Editing a minibinder against Mini-ribonuclease 3

The target is Mini-ribonuclease 3 from Mahella.

Target sequence: MEENITSRLERCRHDMSPSTLAYIGDAVYELFVRTYMVTRYDISPHELNKKTVALVNAKAQAEMLKRLEGMLNEQEIDIVRRGRNTKSSNVPRHTSPIQYRYATGFEALIGYLYLKGEYDRLKYLLELCLSDDSIS

Starting binder: KKKKKKKRSKKKKRKILMKIYQSAQKKRRKARKKLRKAEKKDEKGGDEDDDAELLEAYMDLKAAQFMIKIAKDWLADNDDDDDN

This is the structural model for those sequences.
């Protein structure tokens, strides 16, 4: 008997709202960045953490999303837009509301591609965000 | 403000990527076993603990598959630079 794993997981999961996608995407992006940094730079753990924080904060994510906007297909644009339109009353005090919404759109895109298993596409977009010329 | 940027050598990068790749392969095997166990328990009359276990195994599998893809591709990129 072949069980439909997708159907069973549908019973277990909650709705994949843009906020839920961003929640997943936040973790995925940080993992990618940390892995990228540790494999590329032979520097102290303190300096690795500083480089990571510089790339995963809301301002950096908003800037990265702006760089990607011309390269996204219609489905990806829709996910980003829905993430950017997510209402939040918990914007950090050091983050502009606009930057926060862009960061949410960025993370929702990452979560979306990750859960779809579009790993080639996800890796391609993330590597564009992390080019040395665009960092710092 | 001190700049302490030092790029890893290709040899050290390869060593780290191999560790990541092997770890991710092990995690994928564990996740697949967890998924099969969760499926068998659910066949006997699943409950919410079985559903949570199933979701956990599925998410573990996704994470492992992503890391395998990244590590494999970065190993290939690193090795190709040496051969040419």
């Amino acid at each position: 008997m072949e069980e439909n794993i997708t159907s069973r997981l549908e019973r277990c999961r909650h709705d994949m709202s843009p906020s839920t996608l961003a929640y997943i995407g936040d973790a995925v992006y940080e993992l990618f960045v940390r892995t990228y940094m540790v494999t590329r730079y032979d520097i102290s753990p303190h300096e690795l953490n500083k480089k990571t924080v510089a790339l995963v904060n809301a301002k950096a994510q908003a800037e990265m999303l702006k760089r990607l906007e011309g390269m996204l297909n219609e489905q990806e644009i829709d996910i980003v837009r829905r993430g950017r339109n997510t209402k939040s009353s918990n914007v950090p005090r050091h983050t502009s509301p606009i930057q926060y919404r862009y960061a949410t759109g960025f993370e929702a895109l990452i979560g979306y591609l990750y859960l779809k298993g579009e790993y080639d596409r996800l890796k391609y977009l993330l590597e564009l965000c992390l080019s040395d010329d665009s960092i710092s | 403000k001190k700049k302490k940027k030092k790029k890893r050598s290709k040899k050290k990068k390869r060593k780290i990527l191999m560790k990541i790749y092997q770890s991710a392969q092990k995690k994928r095997r564990k996740a697949r076993k967890k998924l099969r166990k969760a499926e068998k328990k659910d066949e006997k009359g699943g409950d919410e603990d079985d559903d949570a276990e199933l979701l956990e195994a599925y998410m573990d599998l996704k994470a492992a598959q992503f890391m395998i893809k990244i590590a494999k591709d970065w190993l290939a990129d690193n090795d190709d630079d040496d051969d040419n």

All structures and effects on binding described here are computed predictions, not laboratory measurements.

Q: What does Arg8Gly + Tyr58Val + Lys62Glu + Lys69Tyr do to the starting binder?

A: It is expected to hurt badly, and the edits are dropped. No reliable complex emerges. Originally, Arg8 in the binder's N-terminal loop pairs with target Asp42, while on the second helix Tyr58 rests on target Leu9, Lys62 hydrogen-bonds to target Leu115's backbone and Lys69 pairs with target Asp120. Any of these losses could matter.

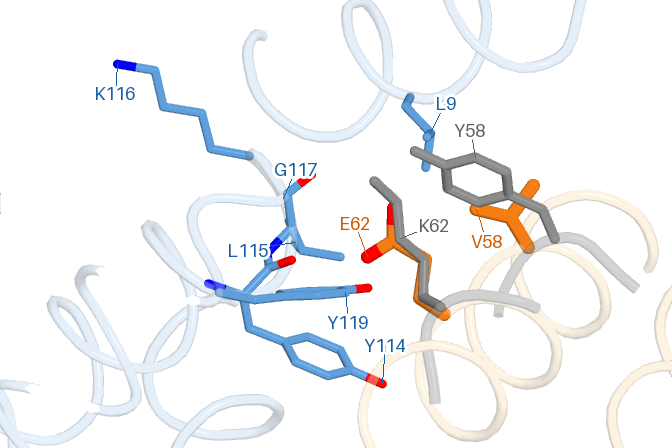
Lys62Glu and Tyr58Val near target Leu9, Tyr114 and Leu115, with old side chains gray, new ones orange and target residues blue. Each close-up shows one of several predicted models, with close polar atoms joined by dashes; the text goes by what most predictions agree on, which may be fewer bonds.

Q: How does Lys6Gly + Lys7Trp + Glu43Arg + Tyr58Trp fare?

A: This variant is predicted to bind more tightly and becomes the best design so far. In the loop, Trp7 replaces a positive charge near target Arg40 with a ring against target Tyr41, and Gly6 keeps the backbone hydrogen bond to target Asp42. The larger Trp58 spans target Leu9 and Leu115, while position 43 makes no lasting contact. Less repulsion and more buried surface may both contribute.

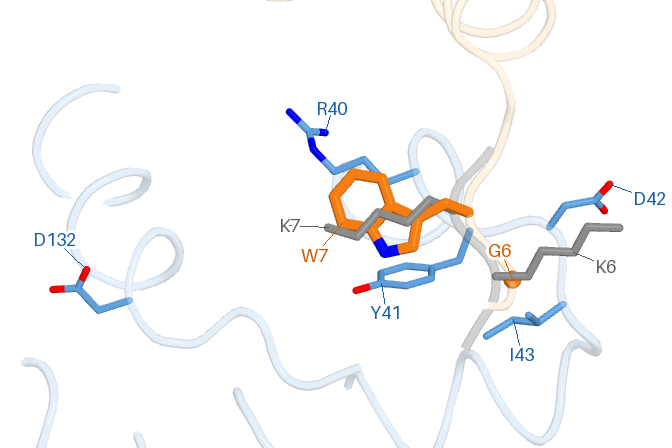
Lys6Gly and Lys7Trp beside target Arg40, Tyr41 and Asp42.

Q: What about Trp7Tyr + Glu39Ile + Gln65Glu?

A: Predicted affinity is about unchanged, so the edits are not kept. Tyr7 still lies against target Tyr41, Ile39 on the first helix still meets target Ile5, and Glu65 on the second retains the hydrogen bond to target Tyr119. Each replacement seems able to do its predecessor's job.

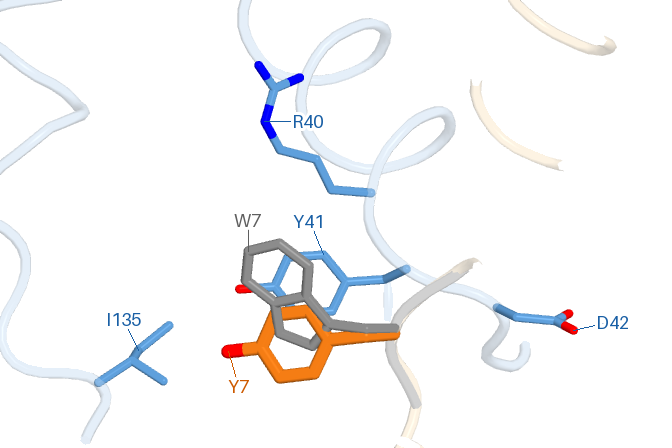
Trp7Tyr near target Arg40 and Tyr41.

Q: What follows from Gly6Ile + Glu39Leu + Met59Lys?

A: The variant severely underperforms in silico and is set aside. Ile6 and Leu39 preserve the old contacts, but Lys59 only grazes target Tyr114, whereas Met59 lay against target Leu115. Nearby binder residues Lys62 and Gln65 lose hydrogen bonds. A charge may suit this nonpolar patch poorly.

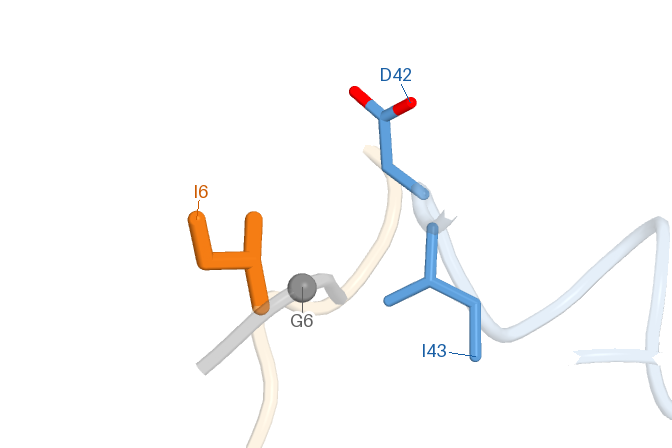
Gly6Ile beside target Asp42 and Ile43.

Q: How does Arg8Ala + Lys13Leu + Glu39Asp + Leu54Lys compare?

A: It is predicted to destabilize the complex greatly and is discarded. Ala8 keeps a backbone bond to target Arg40 but loses arginine's salt bridge to target Asp42 and hydrogen bonds to the target Val38 and Tyr41 backbones. Leu13 leaves target Arg40, while Asp39 and Lys54 both set charges against nonpolar target Ile5. The thinner network at position 8 is a plausible cause.

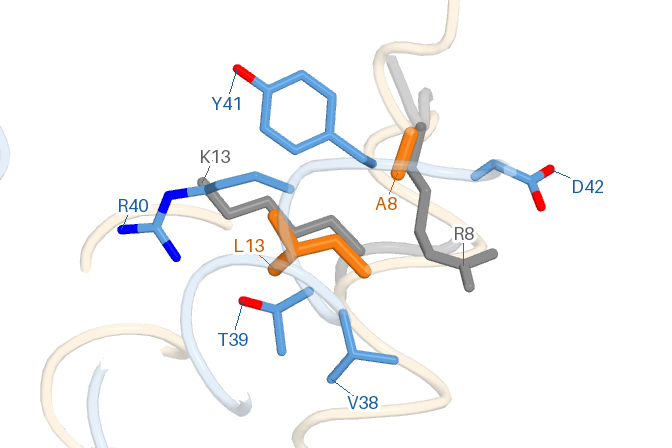
Arg8Ala and Lys13Leu along target residues Val38 to Asp42.

Q: What is the effect of Lys13Leu + Leu35Tyr + Ala63Ser?

A: Predicted affinity is lower, and the edits are dropped. On the first helix, Leu13 removes a like charge beside target Arg40 and Tyr35 gains a hydrogen bond to target Thr6. Ser63 retains the backbone bond to target Tyr114. However, binder Asp42 loses its salt bridge to target Arg8 and binder Glu39 leaves target Ile5, perhaps displaced by the bulkier Tyr35.

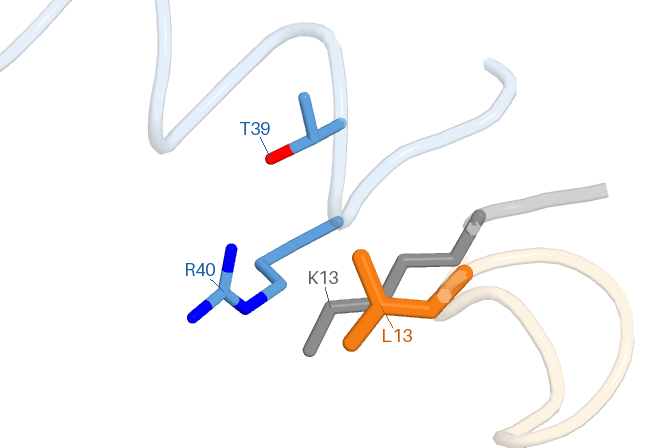
Lys13Leu next to target Thr39 and Arg40.

Q: And Ile16His + Leu35Phe + Asp42Trp + Asp73Thr?

A: These edits are expected to hurt greatly and are not kept. The binder has no dependable placement. Ile16 and Leu35 only brushed the target, but binder Asp42 paired with target Arg8 and binder Asp73 with target Lys123. Removing both acids may be too costly.

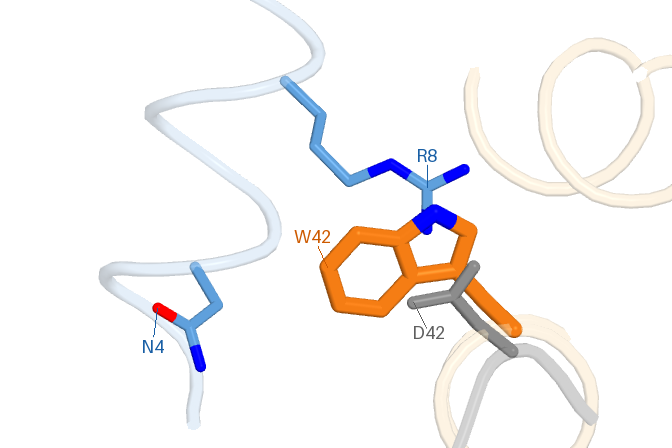
Asp42Trp near target Asn4 and Arg8, with the variant laid onto the earlier design's pose.

Q: What comes of Lys4Pro + Arg28Gln + Asp51Phe?

A: The variant outperforms in silico and is now the best design so far. Pro4 brings a previously unengaged loop position against target Tyr41, a favorable kind of ring contact. On the second helix, Phe51 trades a salt bridge with target Arg8 for light contact with that residue and target Cys12. Position 28 stays off the interface. Added nonpolar contact may outweigh the lost pairing.

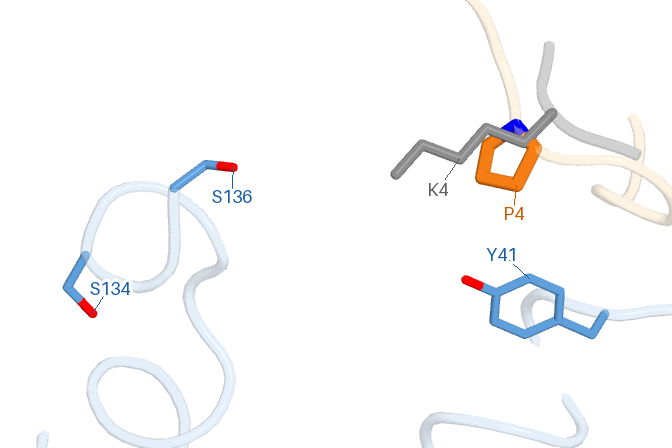
Lys4Pro near target Tyr41.

Q: How does the binder respond to Gly6Arg + Ile70Phe + Asp73Tyr + Trp74Asp?

A: It is predicted to bind far more weakly, so the edits are dropped. No trustworthy pose remains. Trp74 had covered target Phe32, Thr35, Tyr36 and Arg40 and hydrogen-bonded to target Glu127; a small acid could hardly replace it and might repel that glutamate. Ile70's fit against target Phe32 and Asp73's salt bridge are also at stake.

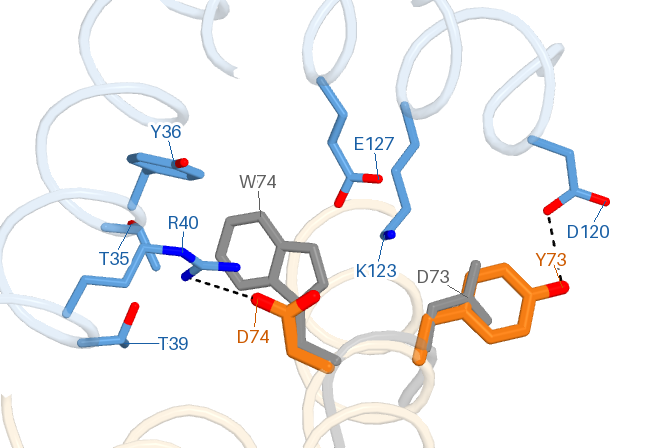
Trp74Asp and Asp73Tyr near target Tyr36, Lys123 and Glu127.

Q: What does Lys5Pro + Gly6Lys + Asp73Glu do?

A: It is expected to hurt and is set aside. Pro5 settles against target Tyr41 and Lys51, but binder Pro4 loses that tyrosine. Lys6 adds contact with target Asp42, and Glu73 preserves the salt bridge to target Lys123. These exchanges do not clearly explain the decline.

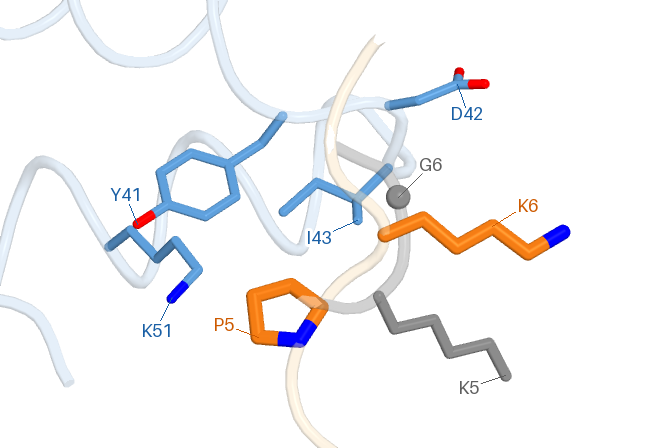
Gly6Lys and Lys5Pro near target Tyr41, Asp42 and Lys51.

Q: Where does Leu17Ile + Gln65Leu + Phe66His lead?

A: Predicted affinity is much lower, and the variant is discarded. Its docking is uncertain. Phe66 had sat among target Val28, Tyr114, Tyr119 and Leu122, a largely nonpolar pocket that probably suits histidine less well. Leu65 also cannot make glutamine's hydrogen bond to target Tyr119, and Ile17 reshapes a side chain that met target Thr39.

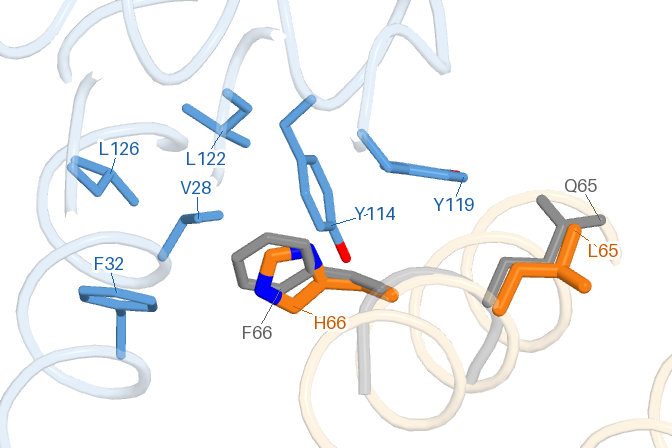
Phe66His and Gln65Leu near target Val28, Tyr114 and Tyr119, with the variant laid onto the earlier design's pose.

Q: What happens with Lys5Met + Arg8Asp + Leu35Ile + Phe51His?

A: The complex is predicted to be strongly destabilized, so none is kept. Asp8 makes no lasting contact, and binder Pro4 and Gly6 let go as well. Repulsion from target Asp42 may drive the loop away. Met5 and Ile35 are unengaged, and His51's new hydrogen bond to target Arg8 does not compensate.

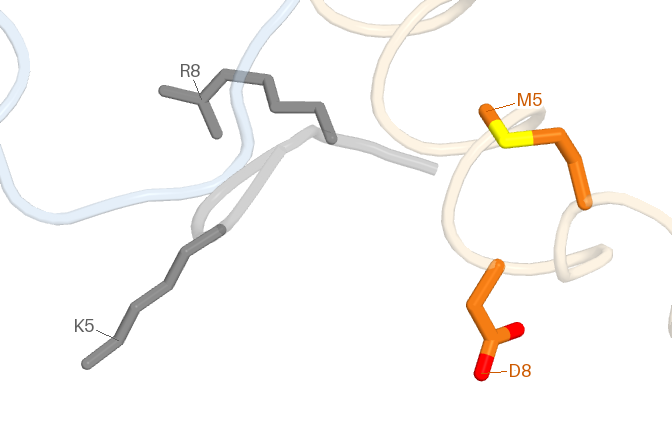
Arg8Asp and Lys5Met, with the old binder laid onto the new pose and no target residue close enough to draw.

Q: How about Arg43Tyr + Gln65Tyr + Phe66Ser?

A: This variant underperforms in silico by a wide margin and is dropped. No credible complex forms in the prediction. Arg43 had no stable contact to lose, so suspicion falls on the second helix: small, polar Ser66 would leave phenylalanine's pocket unfilled, and Tyr65 may crowd target Tyr119.

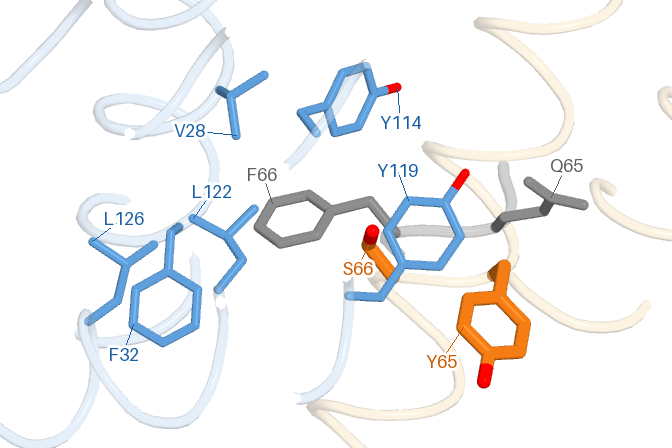
Phe66Ser and Gln65Tyr near target Val28, Tyr114, Tyr119 and Leu122.

Q: What results from Lys13His + Asp42Gln + Ala63Leu?

A: Binding is predicted to stay about level, and the best design so far stands. His13 hydrogen-bonds to target Arg40 where lysine posed a like charge. Binder Gln42 exchanges the salt bridge with target Arg8 for a hydrogen bond, and Leu63 keeps the backbone bond to target Tyr114. Gains and losses may cancel.

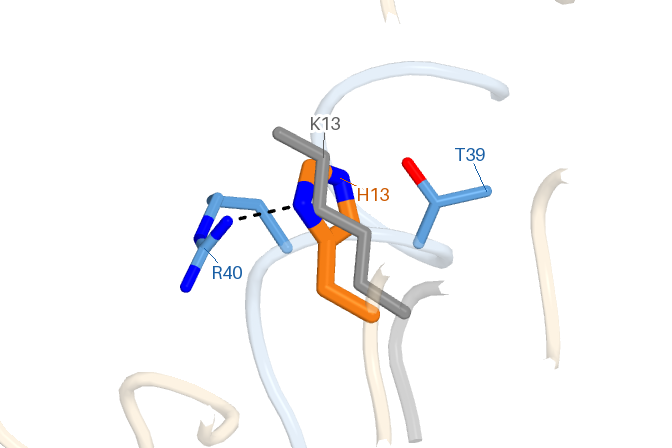
Lys13His beside target Thr39 and Arg40.

Q: How does Ile20Gln + Leu55Ala + Ala63Leu perform?

A: It is predicted to bind more weakly and is not kept. Gln20, like isoleucine, only skims target Thr35 and Thr39. Shortening Leu55 removes its contact with target Cys12, and binder Gln65 loses its hydrogen bond. Since Leu63 also appears in the preceding neutral variant, the lost bulk at position 55 is a likelier cause.

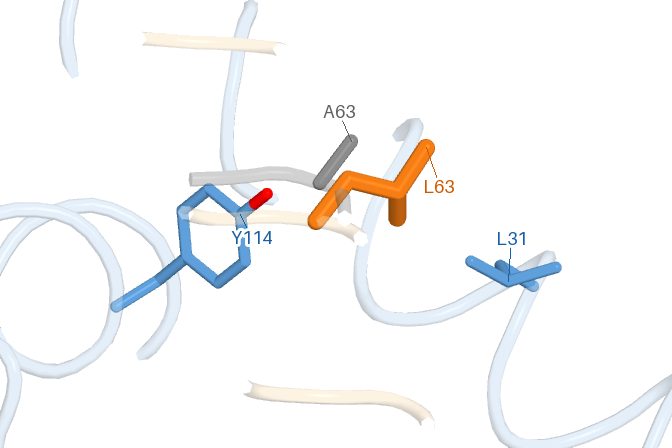
Ala63Leu near target Leu31 and Tyr114.

Q: What about Trp7Glu + Arg8Trp + Glu39Val + Lys62Ala?

A: Predicted affinity falls, and the edits are dropped. Glu7 gains a salt bridge to target Arg40. Trp8 keeps arginine's hydrogen bonds and packing but cannot pair with target Asp42. Val39 still meets target Ile5, while Ala62 loses lysine's hold on target Leu115. The new charge pair apparently fails to cover these losses.

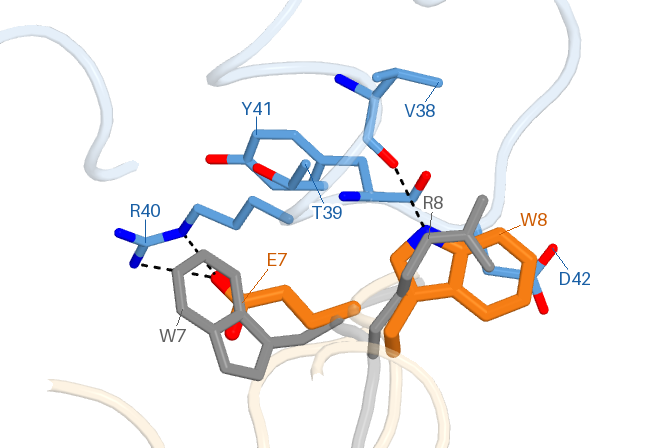
Arg8Trp and Trp7Glu along target residues Val38 to Asp42.

Q: What is the outcome of Glu39Ser + Leu54Val + Ala63Gly?

A: These edits are predicted to stabilize the complex, giving a new best design so far. Ser39 stays against target Ile5 without a charge, Val54 touches target Leu9 as well as Ile5, and Gly63 keeps the backbone bond to target Tyr114. Smaller side chains may let the helices settle closer, though no single edit can be credited.

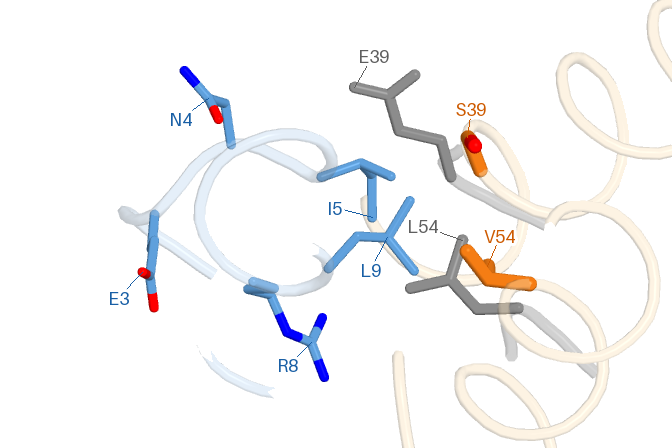
Leu54Val and Glu39Ser near target Ile5, Arg8 and Leu9.

Q: How does Ile16Glu + Leu17Ile + Phe51Ile fare?

A: It is expected to hurt considerably and is discarded. Glu16 and Ile17 still touch target Thr39, though one now brings a charge. Phe51 had come to rest on target Arg8 and Leu9, whereas Ile51 only grazes the arginine, and binder Leu55 loses target Cys12. This patch may need the broad ring.

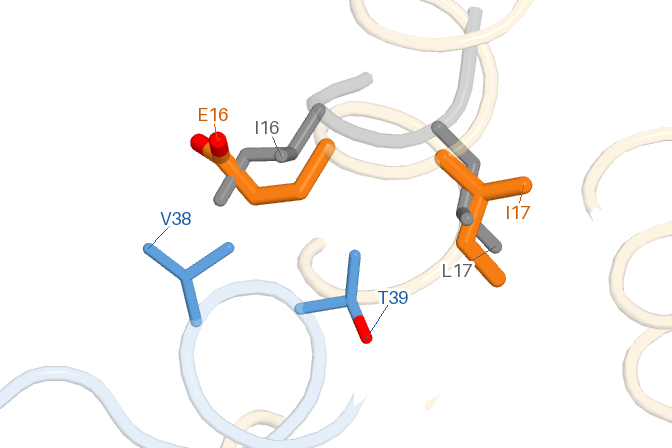
Ile16Glu and Leu17Ile near target Val38 and Thr39.

Q: What does Arg43Leu + Val54Ile + Ile70Val do?

A: In silico it performs about the same, so the edits are not kept. Leu43 reaches target Met1, while binder Ser39 loses target Ile5. Ile54 retains target Ile5 and Leu9, and Val70 retains target Phe32, suggesting that both positions tolerate similar branched side chains.

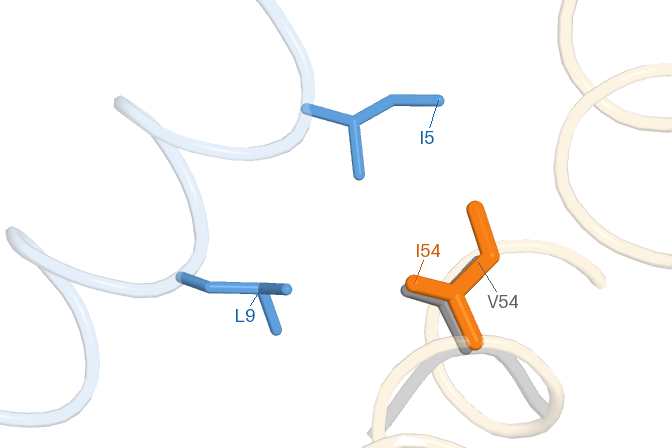
Val54Ile beside target Ile5 and Leu9.

The best design overall carries Lys4Pro + Lys6Gly + Lys7Trp + Arg28Gln + Glu39Ser + Glu43Arg + Asp51Phe + Leu54Val + Tyr58Trp + Ala63Gly. It far outperforms the starting binder in silico, and its interface is predicted with confidence.

Final binder: KKKPKGWRSKKKKRKILMKIYQSAQKKQRKARKKLRKASKKDRKGGDEDDFAEVLEAWMDLKGAQFMIKIAKDWLADNDDDDDN

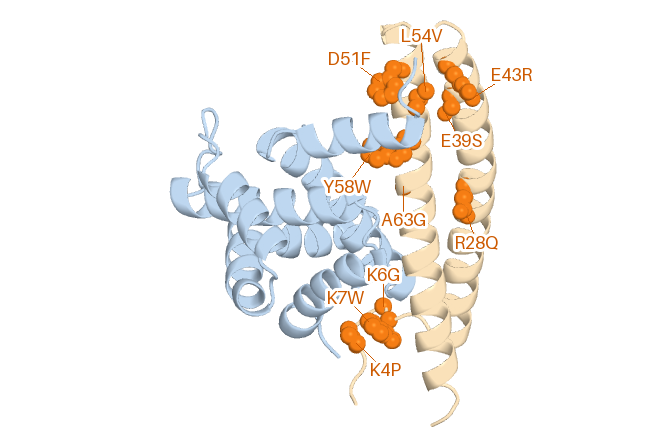
The whole final complex, with the target pale blue, the binder pale orange and side chains that differ from the start as orange spheres.

What this target wants must be inferred from grouped edits. In the binder's loop, the predictions favor Pro4 and an aromatic residue at 7 against target Tyr41, glycine at 6, and Arg8 to bind the target's backbone and Asp42. On the first helix, they favor nonpolar residues at 16 and 17 against target Thr39, and a hydrogen-bonding partner at 42 for target Arg8.

On the second helix, they favor Phe51, Val54 or Ile54, Leu55, Trp58 and Met59 over target Ile5, Leu9, Cys12 and Leu115, with glycine at 63. Phe66 fills the pocket by target Tyr114, and Ile70 and Trp74 cover target Phe32. Polar support comes from Lys62, Gln65, and the salt bridges of Lys69 and Asp73 to target Asp120 and Lys123. The predictions argue against replacing Arg8, shrinking the side chains at 51 and 55, or putting small or polar residues at 66 and 74.